The binder covered a patch of strands and loops on a cupin from Bacillota, a surface that offered both charged side chains and stretches of open backbone. It was a 71-residue helical minibinder that met this patch mainly through its second and third helices. Every structure and effect on binding described here came from computer prediction, and none was measured.

Target sequence: MVRKTNVVAQQNVRGGEGTVEFHHILKEEELYGHGKLYAKVVLKPHSSIGMHQHVGNTEPYFVLKGTGVFVDNDGSRTEVHSGDVCVIEPGQSHSMENNTDEDFEMMALIYNEAAK

Starting binder sequence: MLEEFEKIYEEIKKEGKNPKNKKELIKKIDRAMLRIFKYLHENEKSKDVELLNKIYRVGKALFDIKVELKQ

Structure prediction before any mutation:
């Protein structure tokens, strides 16, 4: 099967600012209980995904386009660009900010820790 | 739940102004954040987006205190 992504725009994602578009590659049910999200994520100008903690899962980001600021679990802030990978461990917290006048694009995957 | 989480935040904020033991306060913050973010995960499909966003912001405020304490 071949399809286009399903696009959903949300305001104030995770308590953040502005608009974030989720270009869903998979529906949640198509992760078959192994994760919650596989999407291209677009932060519109001056938009963010607010700080949040992953519980029982993790969420790497892979930057496609634009300039973002990744806020890591220790509060450190790193400017990120196309090709950069942002990684946290399960139980850790992170956020992503687009403080520019252009779109910021990344891939996001939320997948679960192994069963204990 | 918001009122309970806000009360926990206010207690920690007060302690954070002059902490007697930074490491123990950081552990208290970690426990509070875990409670908050577990609640948010369990309720992610709630239609009360305004409430969820307020709770997210309490979690972030606790995180910011933790970062300050580690500096």
């Amino acid at each position: 099967m071949v399809r286009k992504t399903n696009v959903v725009a949300q305001q104030n994602v995770r308590g953040g600012e502005g608009t974030v578009e989720f270009h869903h590659i998979l529906k949640e049910e198509e992760l078959y209980g192994h994760g919650k999200l596989y999407a291209k994520v677009v932060l519109k100008p001056h938009s963010s995904i607010g700080m949040h903690q992953h519980v029982g899962n993790t969420e790497p980001y892979f930057v496609l386009k634009g300039t973002g600021v990744f806020v890591d679990n220790d509060g450190s802030r790193t400017e990120v660009h196309s090709g950069d990978v942002c990684v946290i461990e399960p139980g850790q917290s992170h956020s992503m900010e687009n403080n520019t006048d252009e779109d910021f694009e990344m891939m996001a995957l939320i997948y679960n820790e192994a069963a204990k | 739940m918001l009122e309970e989480f806000e009360k926990i935040y206010e207690e920690i904020k007060k302690e954070g102004k002059n902490p007697k033991n930074k490491k123990e306060l950081i552990k208290k913050i970690d426990r509070a954040m875990l409670r908050i973010f577990k609640y948010l995960h369990e309720n992610e499909k709630s239609k009360d987006v305004e409430l969820l966003n307020k709770i997210y912001r309490v979690g972030k405020a606790l995180f910011d205190i933790k970062v300050e304490l580690k500096q």

The second helix lay against the target's His52, Gln53 and Val55, while the third ran from the target's Arg14 and Gly15 across Met51 to Gly75. Each round made replacements in the incumbent, the best binder so far, and was judged against it.

Round 1 changed phenylalanine 37 to isoleucine and arginine 57 to phenylalanine. Phe37 had rested on the target's His52 and Gln53, and Arg57 had hydrogen-bonded to the backbone of its Gly15. What followed for predicted binding was severe impairment. The variant could not be placed reliably; losing a ring and a hydrogen bond donor together may have been too much.

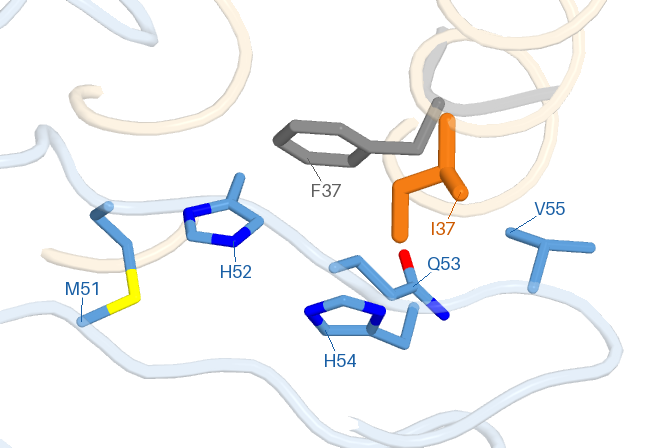
Phenylalanine 37 to isoleucine, overlaid on the incumbent's pose near His52 and Gln53, with the old side chain gray, the new one orange and target residues blue. Here and below, any dashes link polar atoms that lie close in one sampled model; the description keeps to bonds found in a majority of the models.

With phenylalanine 37 to tyrosine and phenylalanine 63 to arginine, round 2 altered the ring on the target's His52 and Gln53 and another nestled among its Met51, Asn73, Gly75 and Ser93. The modelled binder appeared to bind far less tightly. No dependable pose emerged. Tyrosine added only a hydroxyl, so a charge at the closely packed position 63 was the more obvious suspect.

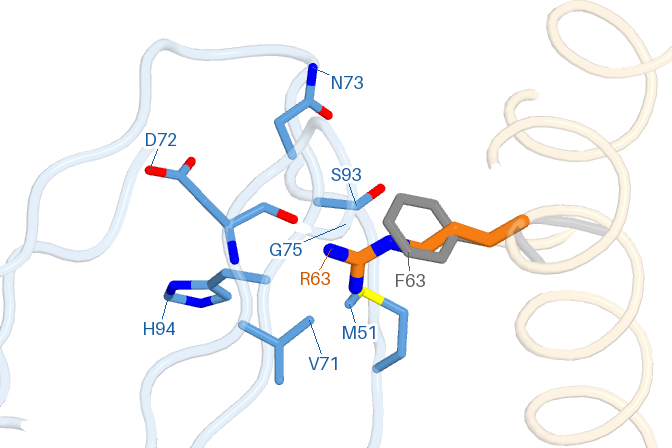
Phenylalanine 63 to arginine, overlaid on the incumbent's pose by the target's Met51, Asn73, Gly75 and Ser93.

Round 3 applied phenylalanine 37 to arginine and glutamate 44 to isoleucine. Glu44 had formed a salt bridge with the target's Lys36, though near its like-charged Glu28. The pair strongly disfavored predicted binding and left the pose uncertain. Isoleucine could not keep the bridge, and arginine may have fitted poorly in the ring's place.

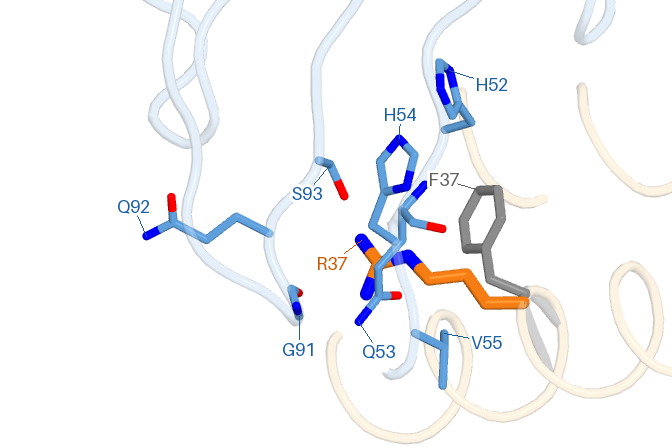
Phenylalanine 37 to arginine, overlaid on the incumbent's pose by the target's His52, Gln53 and Val55.

Round 4 combined tyrosine 56 to alanine with phenylalanine 63 to glutamine. Tyr56 had hydrogen-bonded to the target's Arg14 and lain against Arg14 and His52; Phe63 had sat by its Met51. This binder greatly underperformed the incumbent in the prediction. It found no convincing position, plausibly because the third helix had lost two broad contact surfaces.

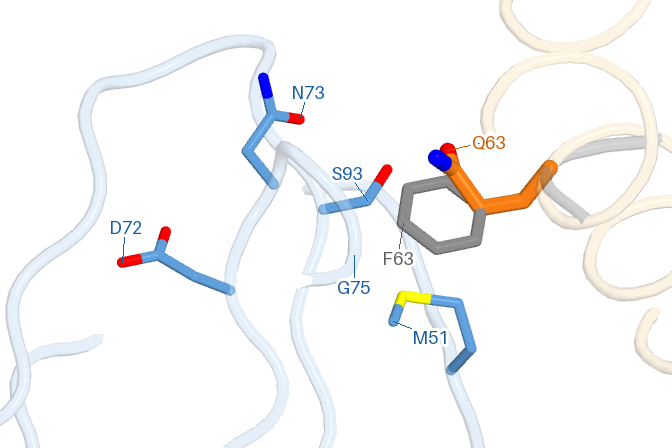
Phenylalanine 63 to glutamine, overlaid on the incumbent's pose among the target's Met51, Asn73, Gly75 and Ser93.

In round 5 the binder was changed by methionine 33 to threonine and tyrosine 56 to serine. Met33 had only grazed the target's Gln53 and Ser93, whereas Tyr56 had engaged its Arg14. The computed result was a large impairment, with no trustworthy pose. Serine kept a hydroxyl but probably lacked the reach to use it.

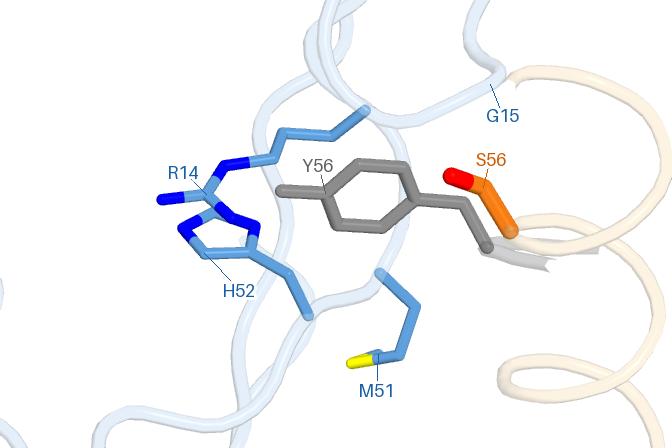
Tyrosine 56 to serine beside the target's Arg14, Gly15 and His52.

Round 6 tried phenylalanine 37 to methionine and glutamate 44 to asparagine, replacing the partners of the target's His52, Gln53 and Lys36. Binding was predicted to be much less tight. The pose was again unresolved. Methionine preserved hydrophobic character without the flat ring and asparagine preserved polarity without the charge, and either difference could have mattered.

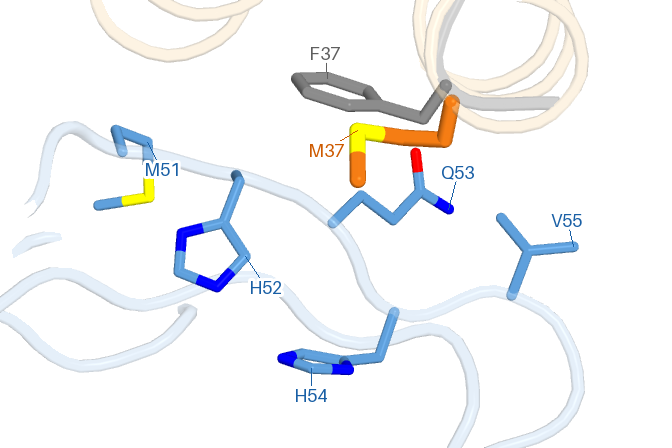
Phenylalanine 37 to methionine, overlaid on the incumbent's pose by the target's His52 and Gln53.

Round 7 applied phenylalanine 37 to tryptophan, at the target's His52 and Gln53, and valine 67 to isoleucine, where the binder touched the target's Gly75. These heavily disfavored modelled binding. Both added bulk, so crowding was conceivable, but there was no reliable complex in which to check.

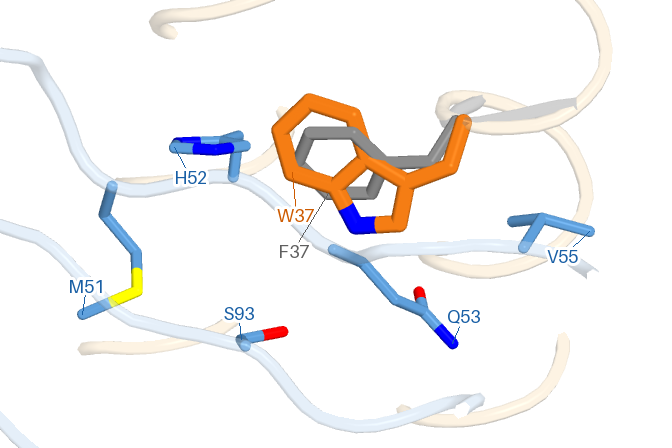
Phenylalanine 37 to tryptophan, overlaid on the incumbent's pose by the target's Met51, His52 and Gln53.

Round 8 brought leucine 34 to glutamate and arginine 57 to alanine. Leu34 had leaned on the target's Val55, and Arg57 had bonded to its Gly15 backbone. The variant underperformed the incumbent in predicted binding. Glu34 merely brushed the target's Gln53 and Ala57 made no lasting contact, while the binder's Lys38 left Val55 and its Asn53 left Gly15. Both helices seemed to have loosened, and a carboxylate was probably a poor partner for valine.

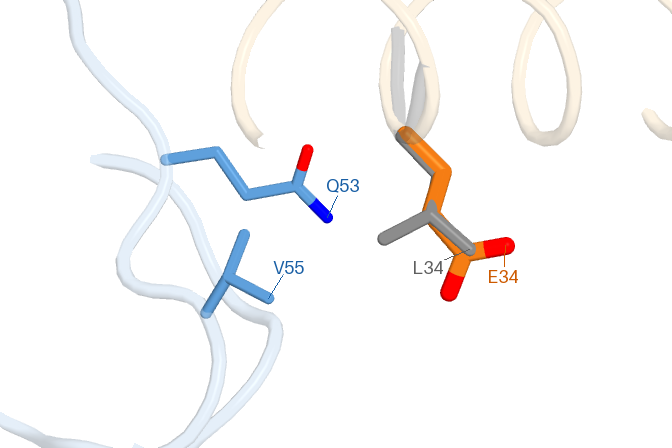
Leucine 34 to glutamate near the target's Gln53 and Val55.

In round 9 the binder was changed by phenylalanine 37 to glutamine and glycine 59 to phenylalanine. Phe37 had covered the target's His52 and Gln53; Gly59 had touched nothing consistently. What followed was a predicted enhancement, and this design became the incumbent. Gln37 lay against the target's Gln53 and hydrogen-bonded to its backbone, while Phe59 spread over Met51, His52 and Gln53. The binder's Tyr56 gained contact with the target's Gly15, although its Lys38 and Asn53 lost some packing. In effect the ring had moved to the third helix, apparently freeing position 37 for a polar bond, but neither replacement was tested alone.

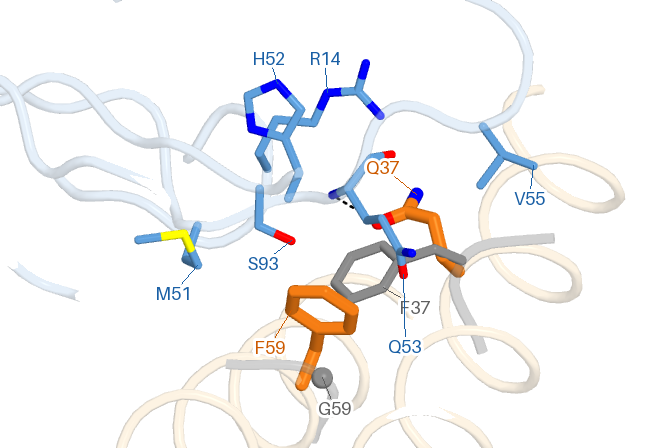
Phenylalanine 37 to glutamine and glycine 59 to phenylalanine against the target's Met51, His52 and Gln53.

With phenylalanine 59 to leucine and phenylalanine 63 to asparagine, round 10 replaced both rings bordering the target's Met51. The modelled binder appeared to bind far less tightly and had no settled pose. The smaller side chains presumably could not cover the same surface.

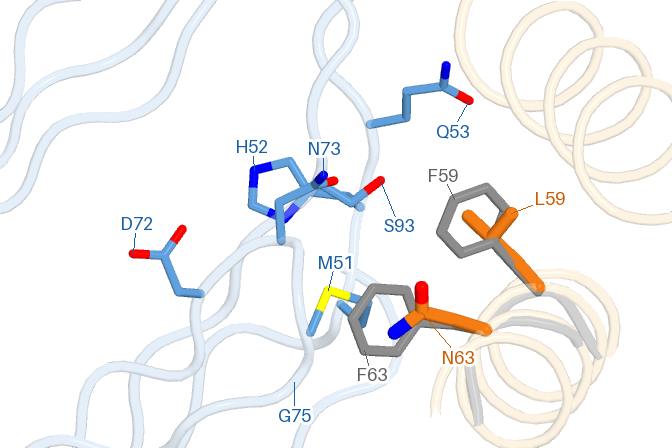
Phenylalanine 59 to leucine and phenylalanine 63 to asparagine, overlaid on the incumbent's pose around the target's Met51, Gln53 and Ser93.

Round 11 applied glutamate 50 to aspartate and leucine 51 to threonine, at two binder positions without steady target contact. The pair was about neutral for predicted binding and was not retained. Both new residues stayed clear of the target, which probably explained the tolerance. Elsewhere Phe59 gained contact with the target's Ser93, and His41 lost a hydrogen bond to its Lys36.

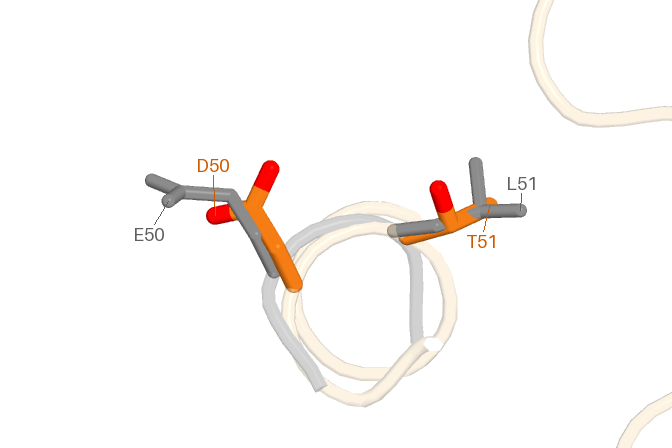
Glutamate 50 to aspartate and leucine 51 to threonine, with no target residue near enough to draw.

Round 12 paired glutamine 37 to methionine with arginine 57 to glutamine. Gln37 had bonded to the target's Gln53 backbone, while Arg57 by now only skimmed the loop around its Gly15. The variant fell far short of the incumbent in the prediction and could not be positioned with confidence. Methionine's inability to supply that hydrogen bond was a plausible cause.

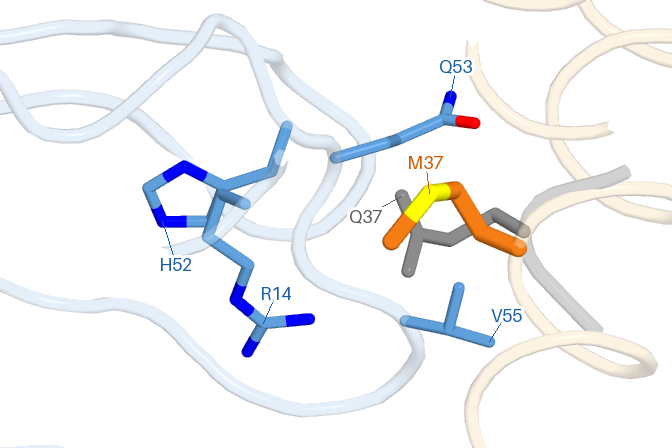
Glutamine 37 to methionine by the target's His52, Gln53 and Val55.

Round 13 changed glutamine 37 to glutamate and glutamate 44 to glutamine, at the backbone bond to the target's Gln53 and the salt bridge to its Lys36. Predicted binding was impaired. Glu37 packed against the target's Gln53 and Val55 without the hydrogen bond, and Gln44 scarcely reached Lys36. Shapes were nearly unchanged, which suggested that the amide donor at 37, the charge at 44, or both had been useful.

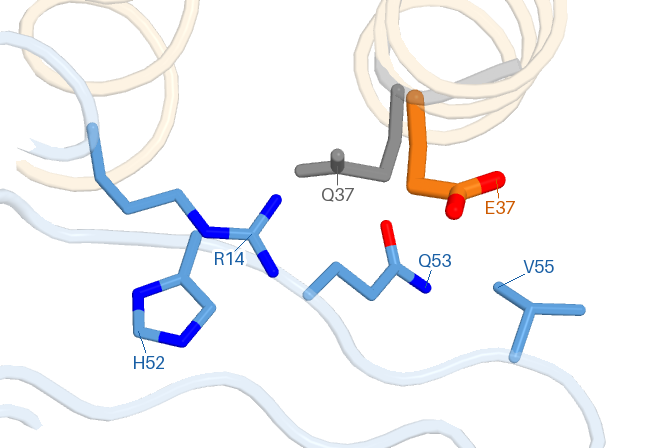
Glutamine 37 to glutamate by the target's Gln53 and Val55.

Round 14 tried glutamine 37 to methionine with tyrosine 56 to lysine, replacing the hydrogen bond partners of the target's Gln53 and Arg14. In the model, binding appeared much less tight, and no credible pose remained. Besides giving up the amide, the variant would have set a positive charge beside Arg14, where repulsion was likely.

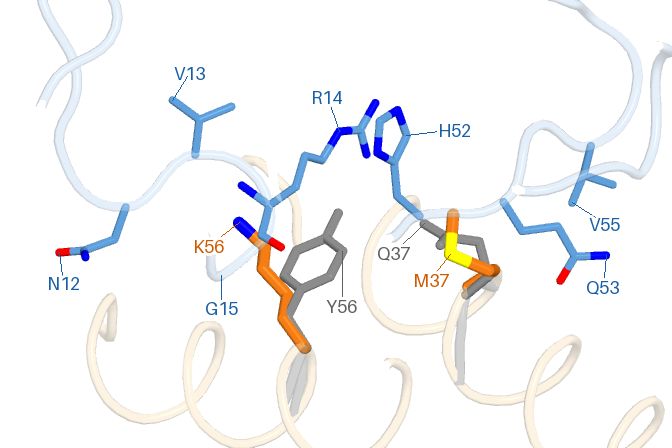
Glutamine 37 to methionine and tyrosine 56 to lysine, overlaid on the incumbent's pose near the target's Arg14, Gly15 and Gln53.

Round 15 applied histidine 41 to aspartate and glutamate 68 to lysine. His41 had hydrogen-bonded to the target's Lys36, and Glu68 had made no regular contact. The pair favored predicted binding and was carried forward in the new incumbent. Asp41 formed a salt bridge with the target's Arg14, and the binder's Gln37 and Lys38 settled against Val55. Lys68 stayed off the target, making the new charge pair the likelier explanation, though it was not isolated.

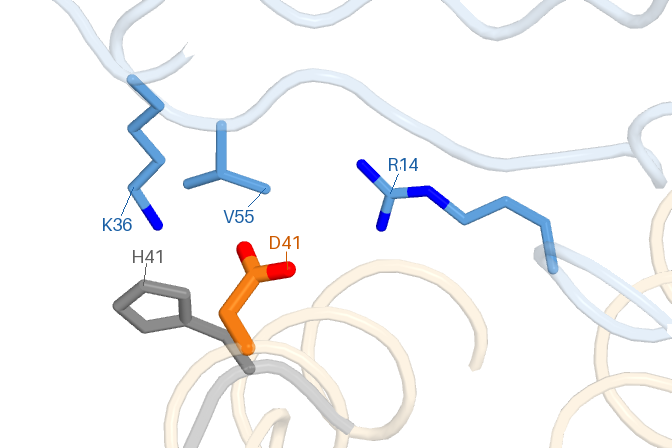
Histidine 41 to aspartate near the target's Arg14 and Lys36.

Round 16 combined methionine 33 to phenylalanine with phenylalanine 63 to leucine. Met33 had been marginal to the interface, whereas Phe63 had touched the target's Met51, Asn73, Gly75 and Ser93. This binder greatly underperformed the incumbent in computed binding. Phe33 hardly met the target and Leu63 kept only Met51. The binder's Leu34 and Lys38 also lost Val55, and its Lys60 lost Met51. Hydrophobicity at 63 seemed insufficient without the ring's breadth.

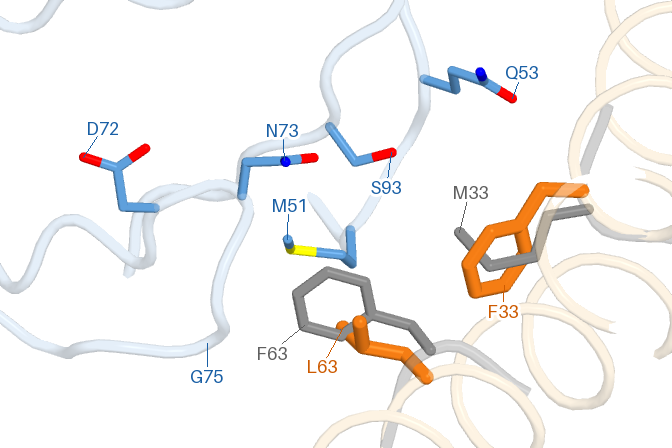
Methionine 33 to phenylalanine and phenylalanine 63 to leucine near the target's Met51, Gln53, Asn73 and Ser93.

In round 17 the binder was changed by tyrosine 56 to threonine and valine 67 to asparagine. Tyr56 had engaged the target's Arg14 and Gly15, and Val67 its Gly75. A large predicted impairment followed. Thr56 retained only Gly15, Asn67 shifted to the target's Asp74, and the binder's Lys38 left Val55. Like alanine and serine, threonine was probably too short to reach Arg14.

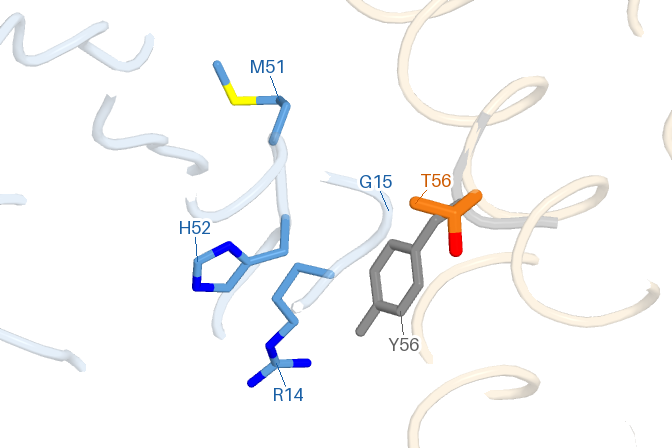
Tyrosine 56 to threonine by the target's Arg14 and Gly15.

Round 18 tried asparagine 53 to threonine and tyrosine 56 to glutamate. The binder's Asn53 had lightly touched the target's Asn12 and Gly15, while Tyr56 had bonded to its Arg14. The variant was predicted to bind about as tightly, and the incumbent stayed. Thr53 remained peripheral, but Glu56 packed against Arg14 and Gly15 and hydrogen-bonded to the Gly15 backbone. The binder's Arg57 gained backbone bonds to the target's Gly15 and Gly16, perhaps offsetting the loss of Asp41's salt bridge and Lys38's contact with Val55.

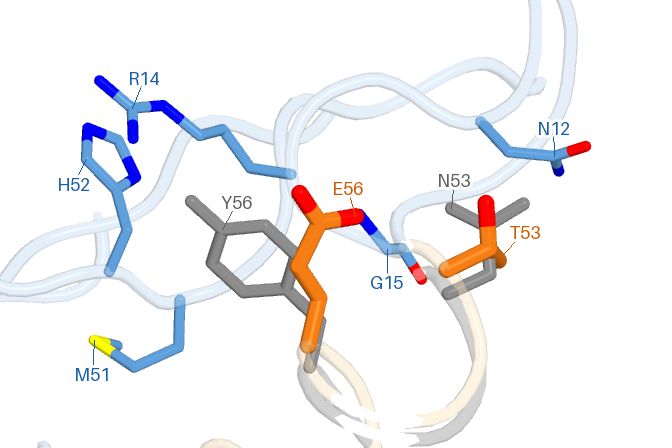
Asparagine 53 to threonine and tyrosine 56 to glutamate by the target's Asn12, Arg14 and Gly15.

Round 19 applied glutamine 37 to arginine and lysine 60 to glutamine. Gln37 had bonded to the target's Gln53 and touched its Val55, and Lys60 had lain on its Met51. The pair strongly disfavored predicted binding. Both new residues kept the packing, but the backbone bond vanished, along with Asp41's salt bridge and the contacts of Leu34 and Lys38 with Val55. The longer, charged arginine may have unsettled the second helix.

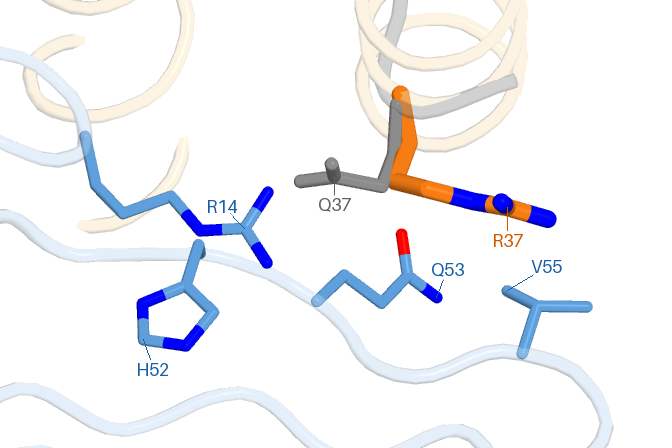
Glutamine 37 to arginine by the target's Arg14, Gln53 and Val55.

The best design overall came from round 15 and carried Gln37, Asp41, Phe59 and Lys68. Its predicted binding was far better than that of the starting binder, and its interface was modelled with confidence.

Final binder sequence: MLEEFEKIYEEIKKEGKNPKNKKELIKKIDRAMLRIQKYLDENEKSKDVELLNKIYRVFKALFDIKVKLKQ

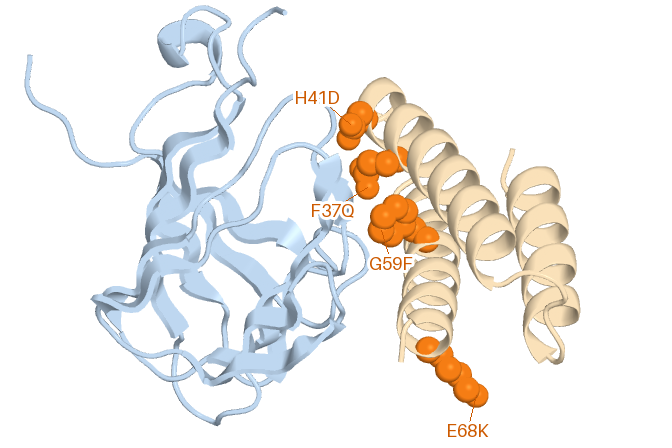
The final complex, with the target pale blue, the binder pale orange and the side chains that differ from the start as orange spheres.

Replacements always came in pairs, so the preferences at single positions remained inferences. The predictions favored two binder phenylalanines around the target's Met51, with Phe59 extending to His52 and Gln53, and Phe63 to Asn73, Gly75 and Ser93. Every variant that gave up Phe63 fared far worse. Alongside Phe59, they favored glutamine at 37 for its bond to the target's Gln53 backbone, over methionine, glutamate or arginine. Leu34 on the target's Val55 and Val67 on its Gly75 supplied smaller nonpolar contacts worth keeping.

Facing the target's Arg14 and Lys36, the predictions favored acidic side chains at binder positions 41 and 44. Position 56 seemed to need enough length to pack against Arg14 without a positive charge, as tyrosine and glutamate did. The choices to avoid were short or basic residues at 56, loss of the charge at 44, a carboxylate at 34, and trading away the rings at 59 and 63.